# Designing a nanobody against an Aeromonas STAS-like protein

An aspartate sits on a helix beside a patch of leucines, isoleucines and a valine. This is the site in play on the target, a STAS-like domain-containing protein from Aeromonas, and the binder is a nanobody. All structures are computed, and each outcome is inferred from a modelled interface rather than measured.

Target sequence, possibly a single domain: MKKKIAISELIGRNAISMASGNKLYNEMKYLINEDIHLVIDFTGVEYYASPFFNSSFGLLLKDISIERLKSHVTIDAMNDTGRSLLNLVIDNAITFYKNKDTITKIISDHQE

Starting nanobody: EVQLVESGGGLVQAGGSLRLSCVASGIDISYSNMAWYRQPPGNERDWVATIDLFFDHYADSVKGRFTVSRDNAKNTLYLQMNSLEPEDTATYYCWDKSRGIWGQGTLVTVSS

Modelled complex:
Amino acid sequence: MKKKIAISELIGRNAISMASGNKLYNEMKYLINEDIHLVIDFTGVEYYASPFFNSSFGLLLKDISIERLKSHVTIDAMNDTGRSLLNLVIDNAITFYKNKDTITKIISDHQE
Amino acid sequence: EVQLVESGGGLVQAGGSLRLSCVASGIDISYSNMAWYRQPPGNERDWVATIDLFFDHYADSVKGRFTVSRDNAKNTLYLQMNSLEPEDTATYYCWDKSRGIWGQGTLVTVSS
């Protein structure tokens, strides 16, 4: 089952704010938990900023595994700025989990 | 025990094609931010292409000629290189950016 989310209809032309990101987060969270594949269409979106992505995809990665995100989401019509910002947000999330695991191991080793 | 092993390099005539492979073991690279770099003889390592969760990106010098991809079933990253030029001569490395892991490299020599 696939469902399309038209970002311009959801938030307009500006994918820049935390509030706009939370709207997308809410849509993605419920549909992915229902095992629905999302086509997220950025046609008509012209401006992108990190707060939008941090409060949507970044926040989602706290609850949804990266494997589920990849298997349930296709992104269409995002421009180069949006693509770069999304990649940065996802890369930061992956790096954070890597560093968190390393720090936990160091603490565990030190207590012995 | 995590390693990346490149293969598929060799000697090829200008205008020819090669496909490089990077086989990952000990990790699942299907969702990793992965890249290809190359080091021409006597020069620094240069970025070639990146593939992340949703998108791929290319250096200007290879756009339209090179394609990065991955095969999830084989846990393998690929670089398809078409219309090869002598300037493409280099040792090619795959890199898992999320984990900071490099492969050992595979040599590509393009003769005129």

Numbering is sequential along each chain. Target residues are marked as such, and all others are the nanobody's. The starting design, the first running best, places Y31 of CDR1 against target I66, E67 and K70. In CDR2, L53, F54 and F55 cover the hydrophobic patch and D52 hydrogen-bonds to target N87. K97 of CDR3 rests on the aspartate, target D91.

1. What happens to binding when the nanobody carries Y31D, N33M and F55W? Predicted binding deteriorates, and the mutant is dropped. Y31 loses its ring, N33 in CDR1 only grazed target D91, and a bulkier ring replaces F55 beside target I75, M78, R83 and L86. With no reliable pose, the cause stays open.

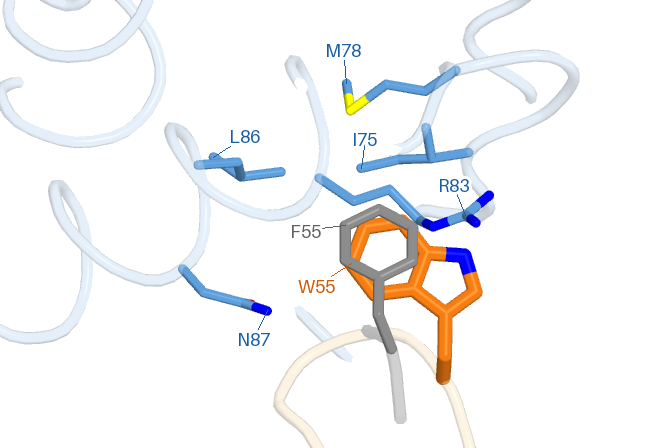
F55W near target I75, R83 and L86, with the old side chain gray, the new one orange and target residues blue. Each close-up shows one of several predicted models, with close polar atoms joined by dashes; some don't hold up in repeat predictions, and the text doesn't count them.

2. Could S98G and G100K in CDR3 tighten the hold on the target? No, the predicted hold stays similar, and neither is kept. S98 brushes target D91 and I94, glycine brushes only the former, and position 100 has no lasting contact either way.

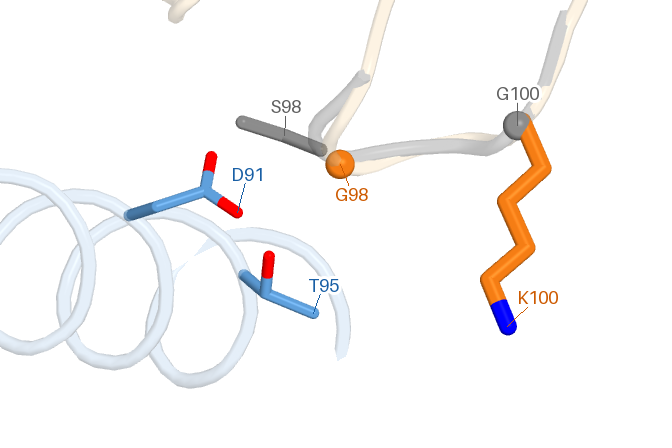
S98G and G100K with target D91 and T95, the old binder laid onto the new pose.

3. Is the L53V, D56E, S98R mutant worse at binding than the running best? No, it is predicted to be better and takes its place. R98 forms a salt bridge with target D91 and a hydrogen bond to target T95, plausibly the main gain. V53 gives up target L69 and I90 but keeps the backbone hydrogen bond to target K70, which F54 now also touches. Position 56 stays free, and D52 loses its hydrogen bond.

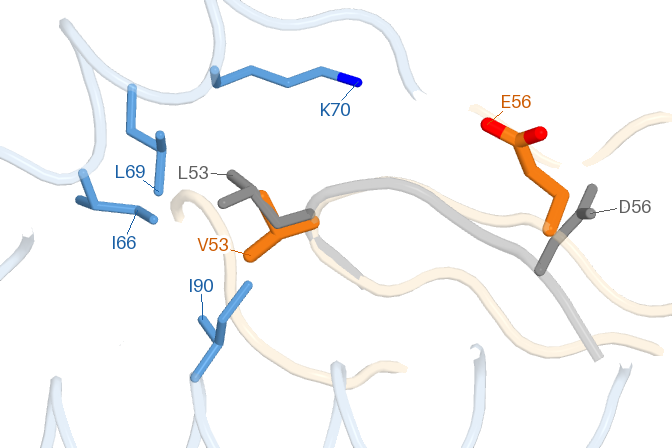
L53V and D56E with target I66, L69, K70 and I90.

4. How does binding respond to N33L, D52G and H57N? It improves greatly in the prediction, making this the running best. Where N33 grazed target N87, leucine packs against target N87, L88 and D91, with a backbone hydrogen bond to the last. G52 and N57 in CDR2 touch only lightly. F55 gains a backbone hydrogen bond to target N87, framework K63 pairs with target D80, and K97 meets target L88. Removing the D52 side chain may let the loops settle closer, though the substitutions share the credit.

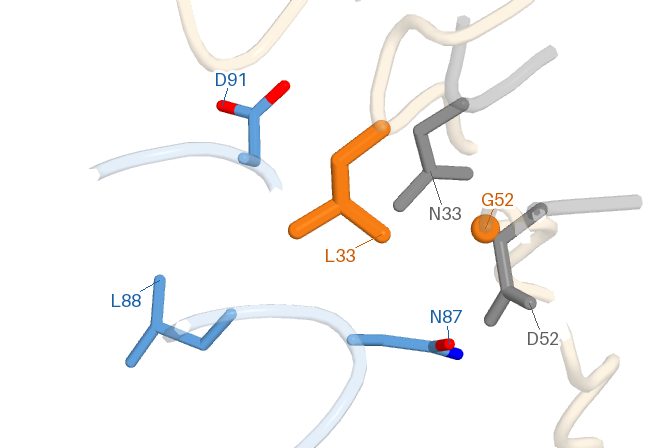
N33L and D52G with target N87, L88 and D91.

5. Could F55A and K97R give a tighter hold? Yes, a tighter hold is predicted, and both are carried forward. Alanine gives up target I75 and M78 but retains target R83 and the backbone bond to target N87. R97 keeps target L88 and adds a salt bridge to target D91 and a hydrogen bond to target N92, as suits arginine's broad charged tip. N57 also bonds to the backbone of target D80.

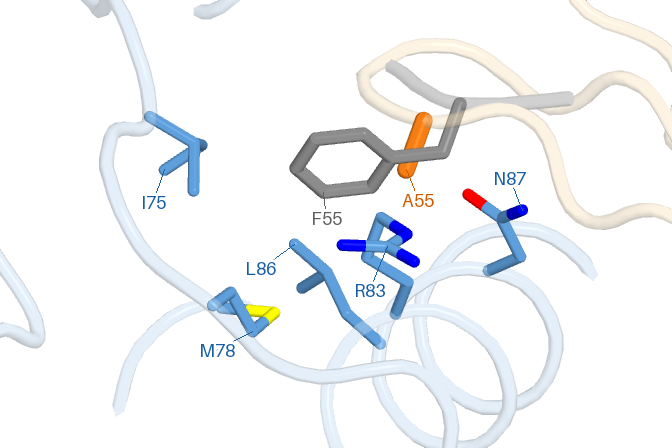
F55A with target I75, M78, R83, L86 and N87.

6. Is the Y31S, F54D mutant a weaker binder than the running best? Yes, it is predicted to be far weaker and is discarded. No trustworthy pose emerges. F54 filled a pocket formed by target L69, K70, V73, I75, L86 and I90, where burying a charge would probably be costly, and serine cannot cover the surface Y31 did.

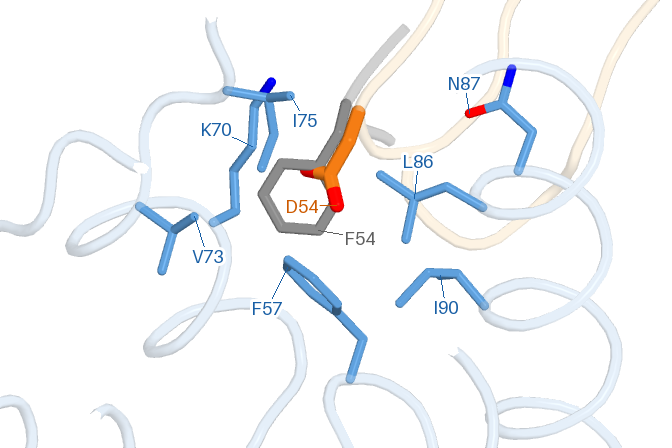
F54D near target V73, I75, L86 and I90, the mutant laid onto the earlier design's pose.

7. What do D28T and Y31F in CDR1 do to binding? Predicted binding stays level, so the running best stands. Position 28 remains off the interface. Phenylalanine covers target I66, E67 and K70 just as tyrosine does, suggesting that the hydroxyl is dispensable.

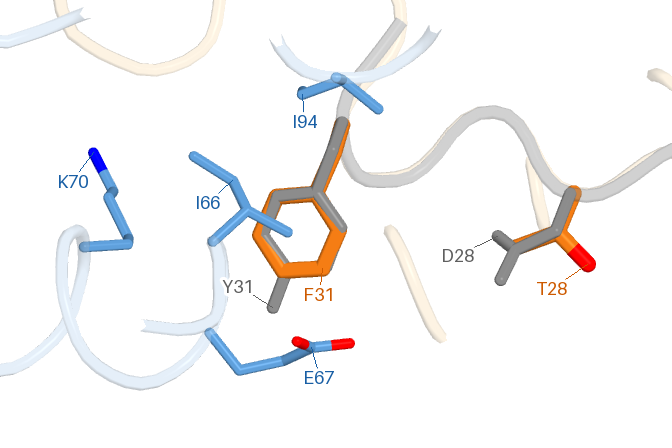
Y31F and D28T with target I66, E67 and K70.

8. Could Y31K and L33F strengthen the grip? No, the modelled grip loosens, and both are dropped. K31 gains a salt bridge with target E67 but leaves target K70. F33 keeps leucine's neighbours without the backbone bond to target D91. An exposed salt bridge may be poor payment for a lost ring, though either substitution could be responsible.

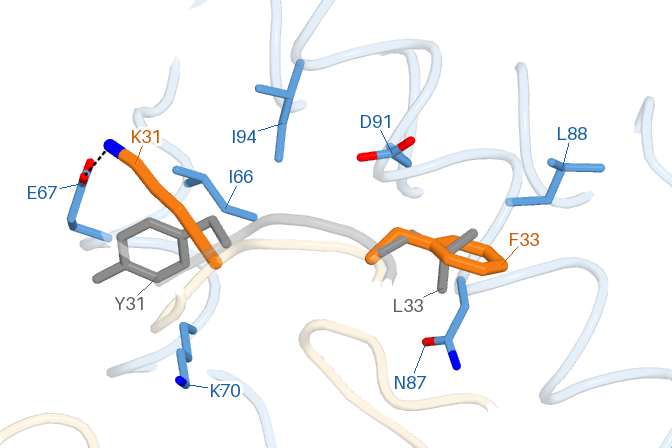
Y31K and L33F with target E67, K70, L88 and D91.

9. Does the F54L, R98Y, R99K mutant bind worse than the running best? No, they are predicted to be comparable, and nothing is adopted. L54 still fills the pocket, trading target K70 for target F57. Y98 rests on target T95, giving up target D91 and I94, while K99 no longer crowds the like charge of target K98. Gains and losses may cancel.

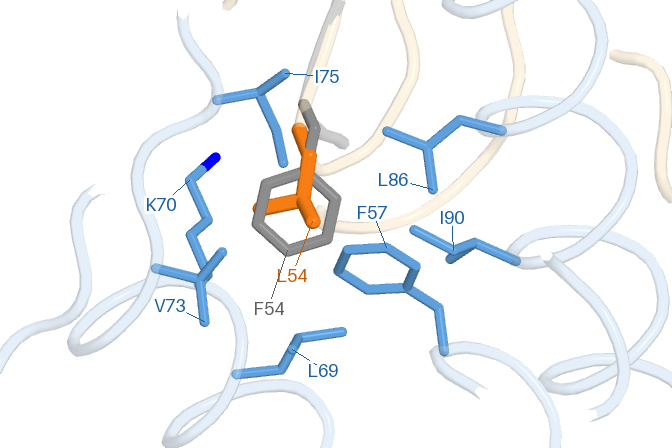
F54L with target F57, L69, V73, I75, L86 and I90.

10. What happens to binding with Y31R, F54V and R97H? It is predicted to deteriorate sharply, and the mutant is rejected. R31 pairs with target E67 but leaves target K70. The short V54 reaches only target L69, L86 and I90, and H97 loses arginine's salt bridge and hydrogen bond. The backbone bonds of L33 and V53 also vanish, and a new bond from N57 to target S84 apparently cannot compensate.

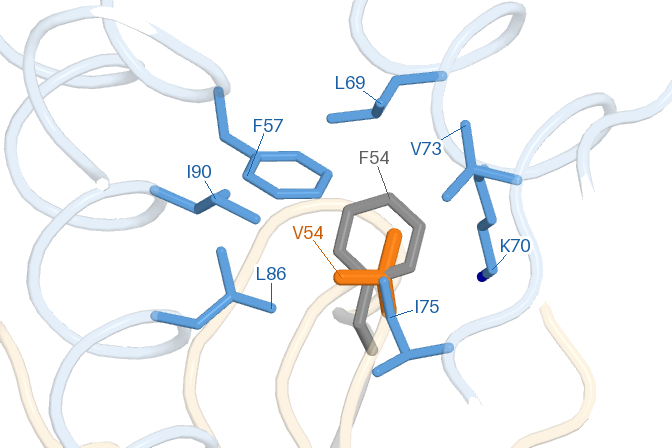
F54V with target L69, V73, I75, L86 and I90.

11. Could Y31F and S32L in CDR1 secure a firmer hold? No, the computed hold is similar, and neither is kept. F31 preserves the ring's contacts, and position 32 only skims target D91 either way. L33 loses its backbone bond and R98 leaves target I94, with little apparent cost.

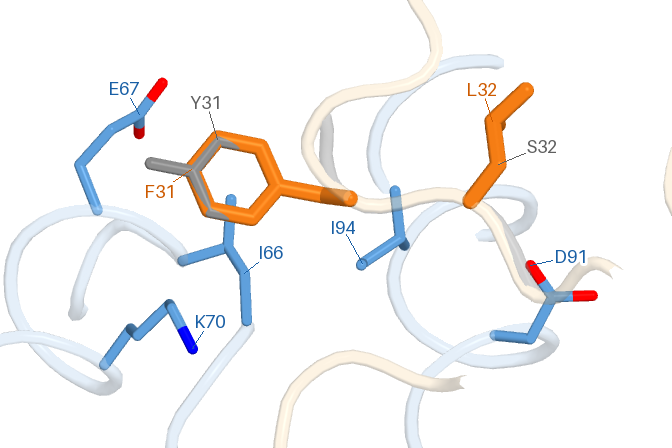
Y31F and S32L with target I66, E67, K70 and D91.

12. Is the D28T, Y31F, G100N mutant worse at binding? No, it is predicted to match the running best, which stays. F31 again sits as tyrosine does, and positions 28 and 100 form no stable contact before or after.

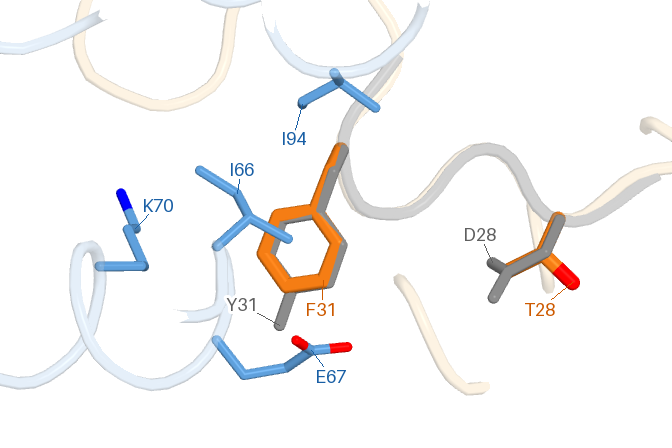
Y31F and D28T beside target I66, E67, K70 and I94.

13. How does binding change with S30E, Y31F and G100N? It stays level in the prediction, and the mutant is set aside. In CDR1, the previously free position 30 now brushes target K70, but without a salt bridge. F31 keeps its packing, N100 stays clear, and L33's backbone bond lapses.

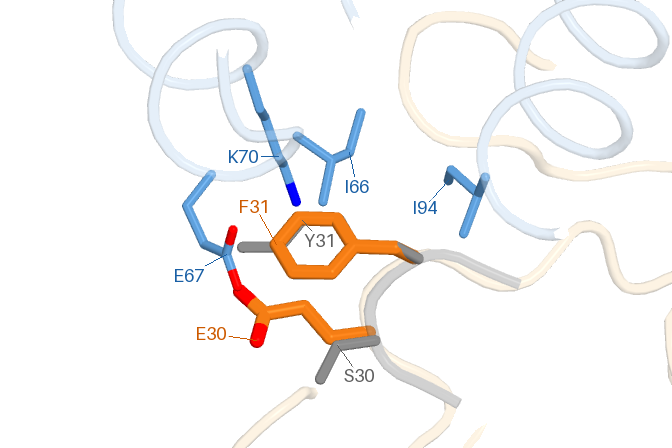
Y31F and S30E with target I66, E67 and K70.

14. Could Y31F, G52H and V53E tighten the hold? No, a far looser hold is predicted, and none is kept. H52 adds packing on target N87 and hydrogen bonds to target D91. However, E53 loses valine's packing on target K70 and I90, and F31 slips off target K70. Since Y31F is tolerated elsewhere, the likely causes are bulk at 52, charge beside the hydrophobic patch at 53, or both.

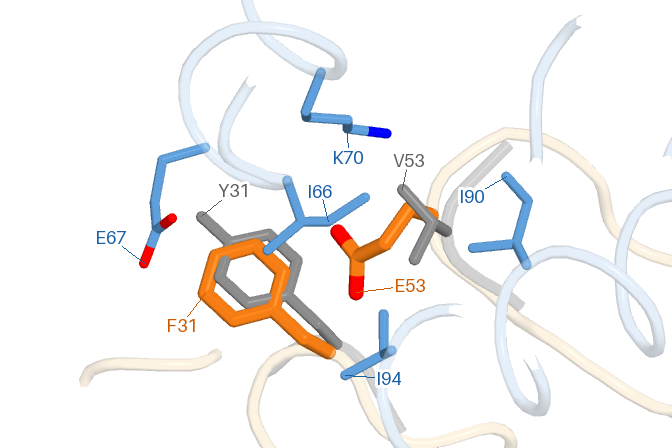
Y31F and V53E with target I66, K70 and I90.

15. Is the S30E, S32L mutant weaker than the running best? No, predicted binding is comparable, so the running best remains. Position 30 stays free, and L32 lacks even serine's light touch on target D91. Losing L33's backbone bond and R98's contact with target I94 again seems to matter little.

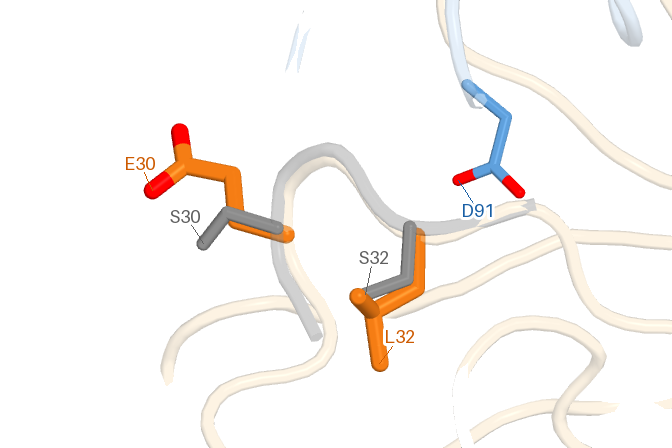
S32L and S30E with target D91.

16. What becomes of binding with Y31L and F54I? It is predicted to deteriorate, and both are dropped. L31 reaches only target I66. I54 gains target F57 but loses target L69, K70 and V73, and V53's backbone bond disappears. Both side chains are hydrophobic, so shape and reach probably matter too.

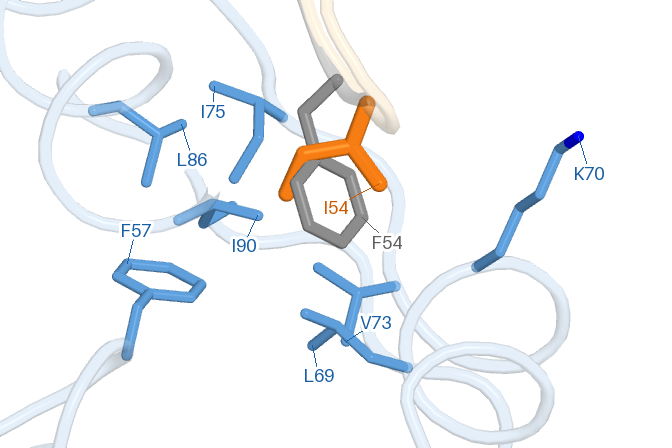
F54I with target F57, L69, V73, I75, L86 and I90.

17. Could Y31F, A55S and N57L give a stronger hold? No, the predicted hold stays similar, and the running best is unchanged. F31 and S55 keep their predecessors' contacts. L57 exchanges hydrogen bonds to target D80 and R83 for packing on those residues and target S84, while E56 loses a backbone bond to target R83. The trade appears about even.

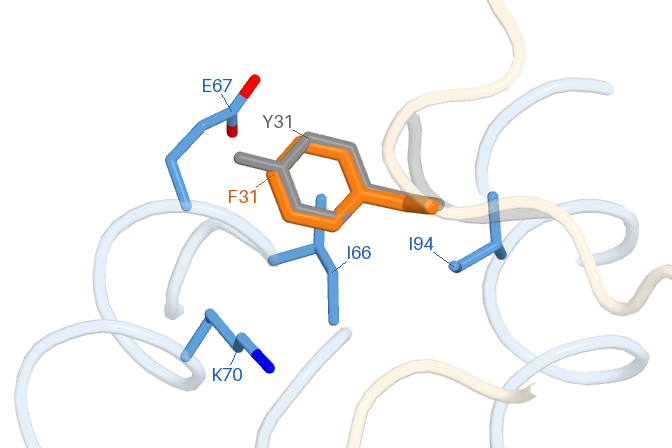
Y31F with target I66, E67, K70 and I94.

The overall best is mutant 5, which has a confident modelled interface and is predicted to bind far better than the start. It carries N33L, D52G, L53V, F55A, D56E, H57N, K97R and S98R.

Final nanobody: EVQLVESGGGLVQAGGSLRLSCVASGIDISYSLMAWYRQPPGNERDWVATIGVFAENYADSVKGRFTVSRDNAKNTLYLQMNSLEPEDTATYYCWDRRRGIWGQGTLVTVSS

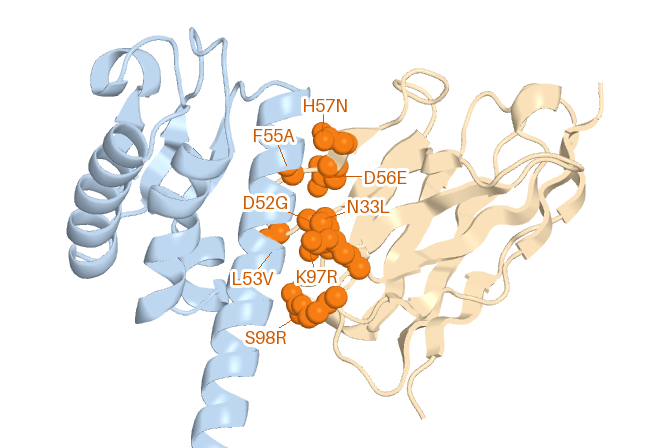
The final complex, with the target pale blue, the binder pale orange and side chains that differ from the start as orange spheres.

What does this target want from a binder? The predictions favor an aromatic ring at 31, tyrosine or phenylalanine, across target I66, E67 and K70, and phenylalanine or perhaps leucine at 54 in the hydrophobic pocket. They favor leucine at 33 against target L88, glycine at 52, valine at 53, and a small residue at 55 with its backbone bonded to target N87. Arginines at 97 and 98 pair with target D91, though 98 seems more replaceable, and K63 pairs with target D80. Positions 28, 30, 32, 57 and 100 tolerate the changes tried.

The predictions disfavor mutants that lose the ring at 31, put acid at 53 or 54, or use valine or isoleucine at 54, although each of these comes with other substitutions. In these models, an added salt bridge or hydrogen bond does not make up for lost packing at 31, 53 and 54.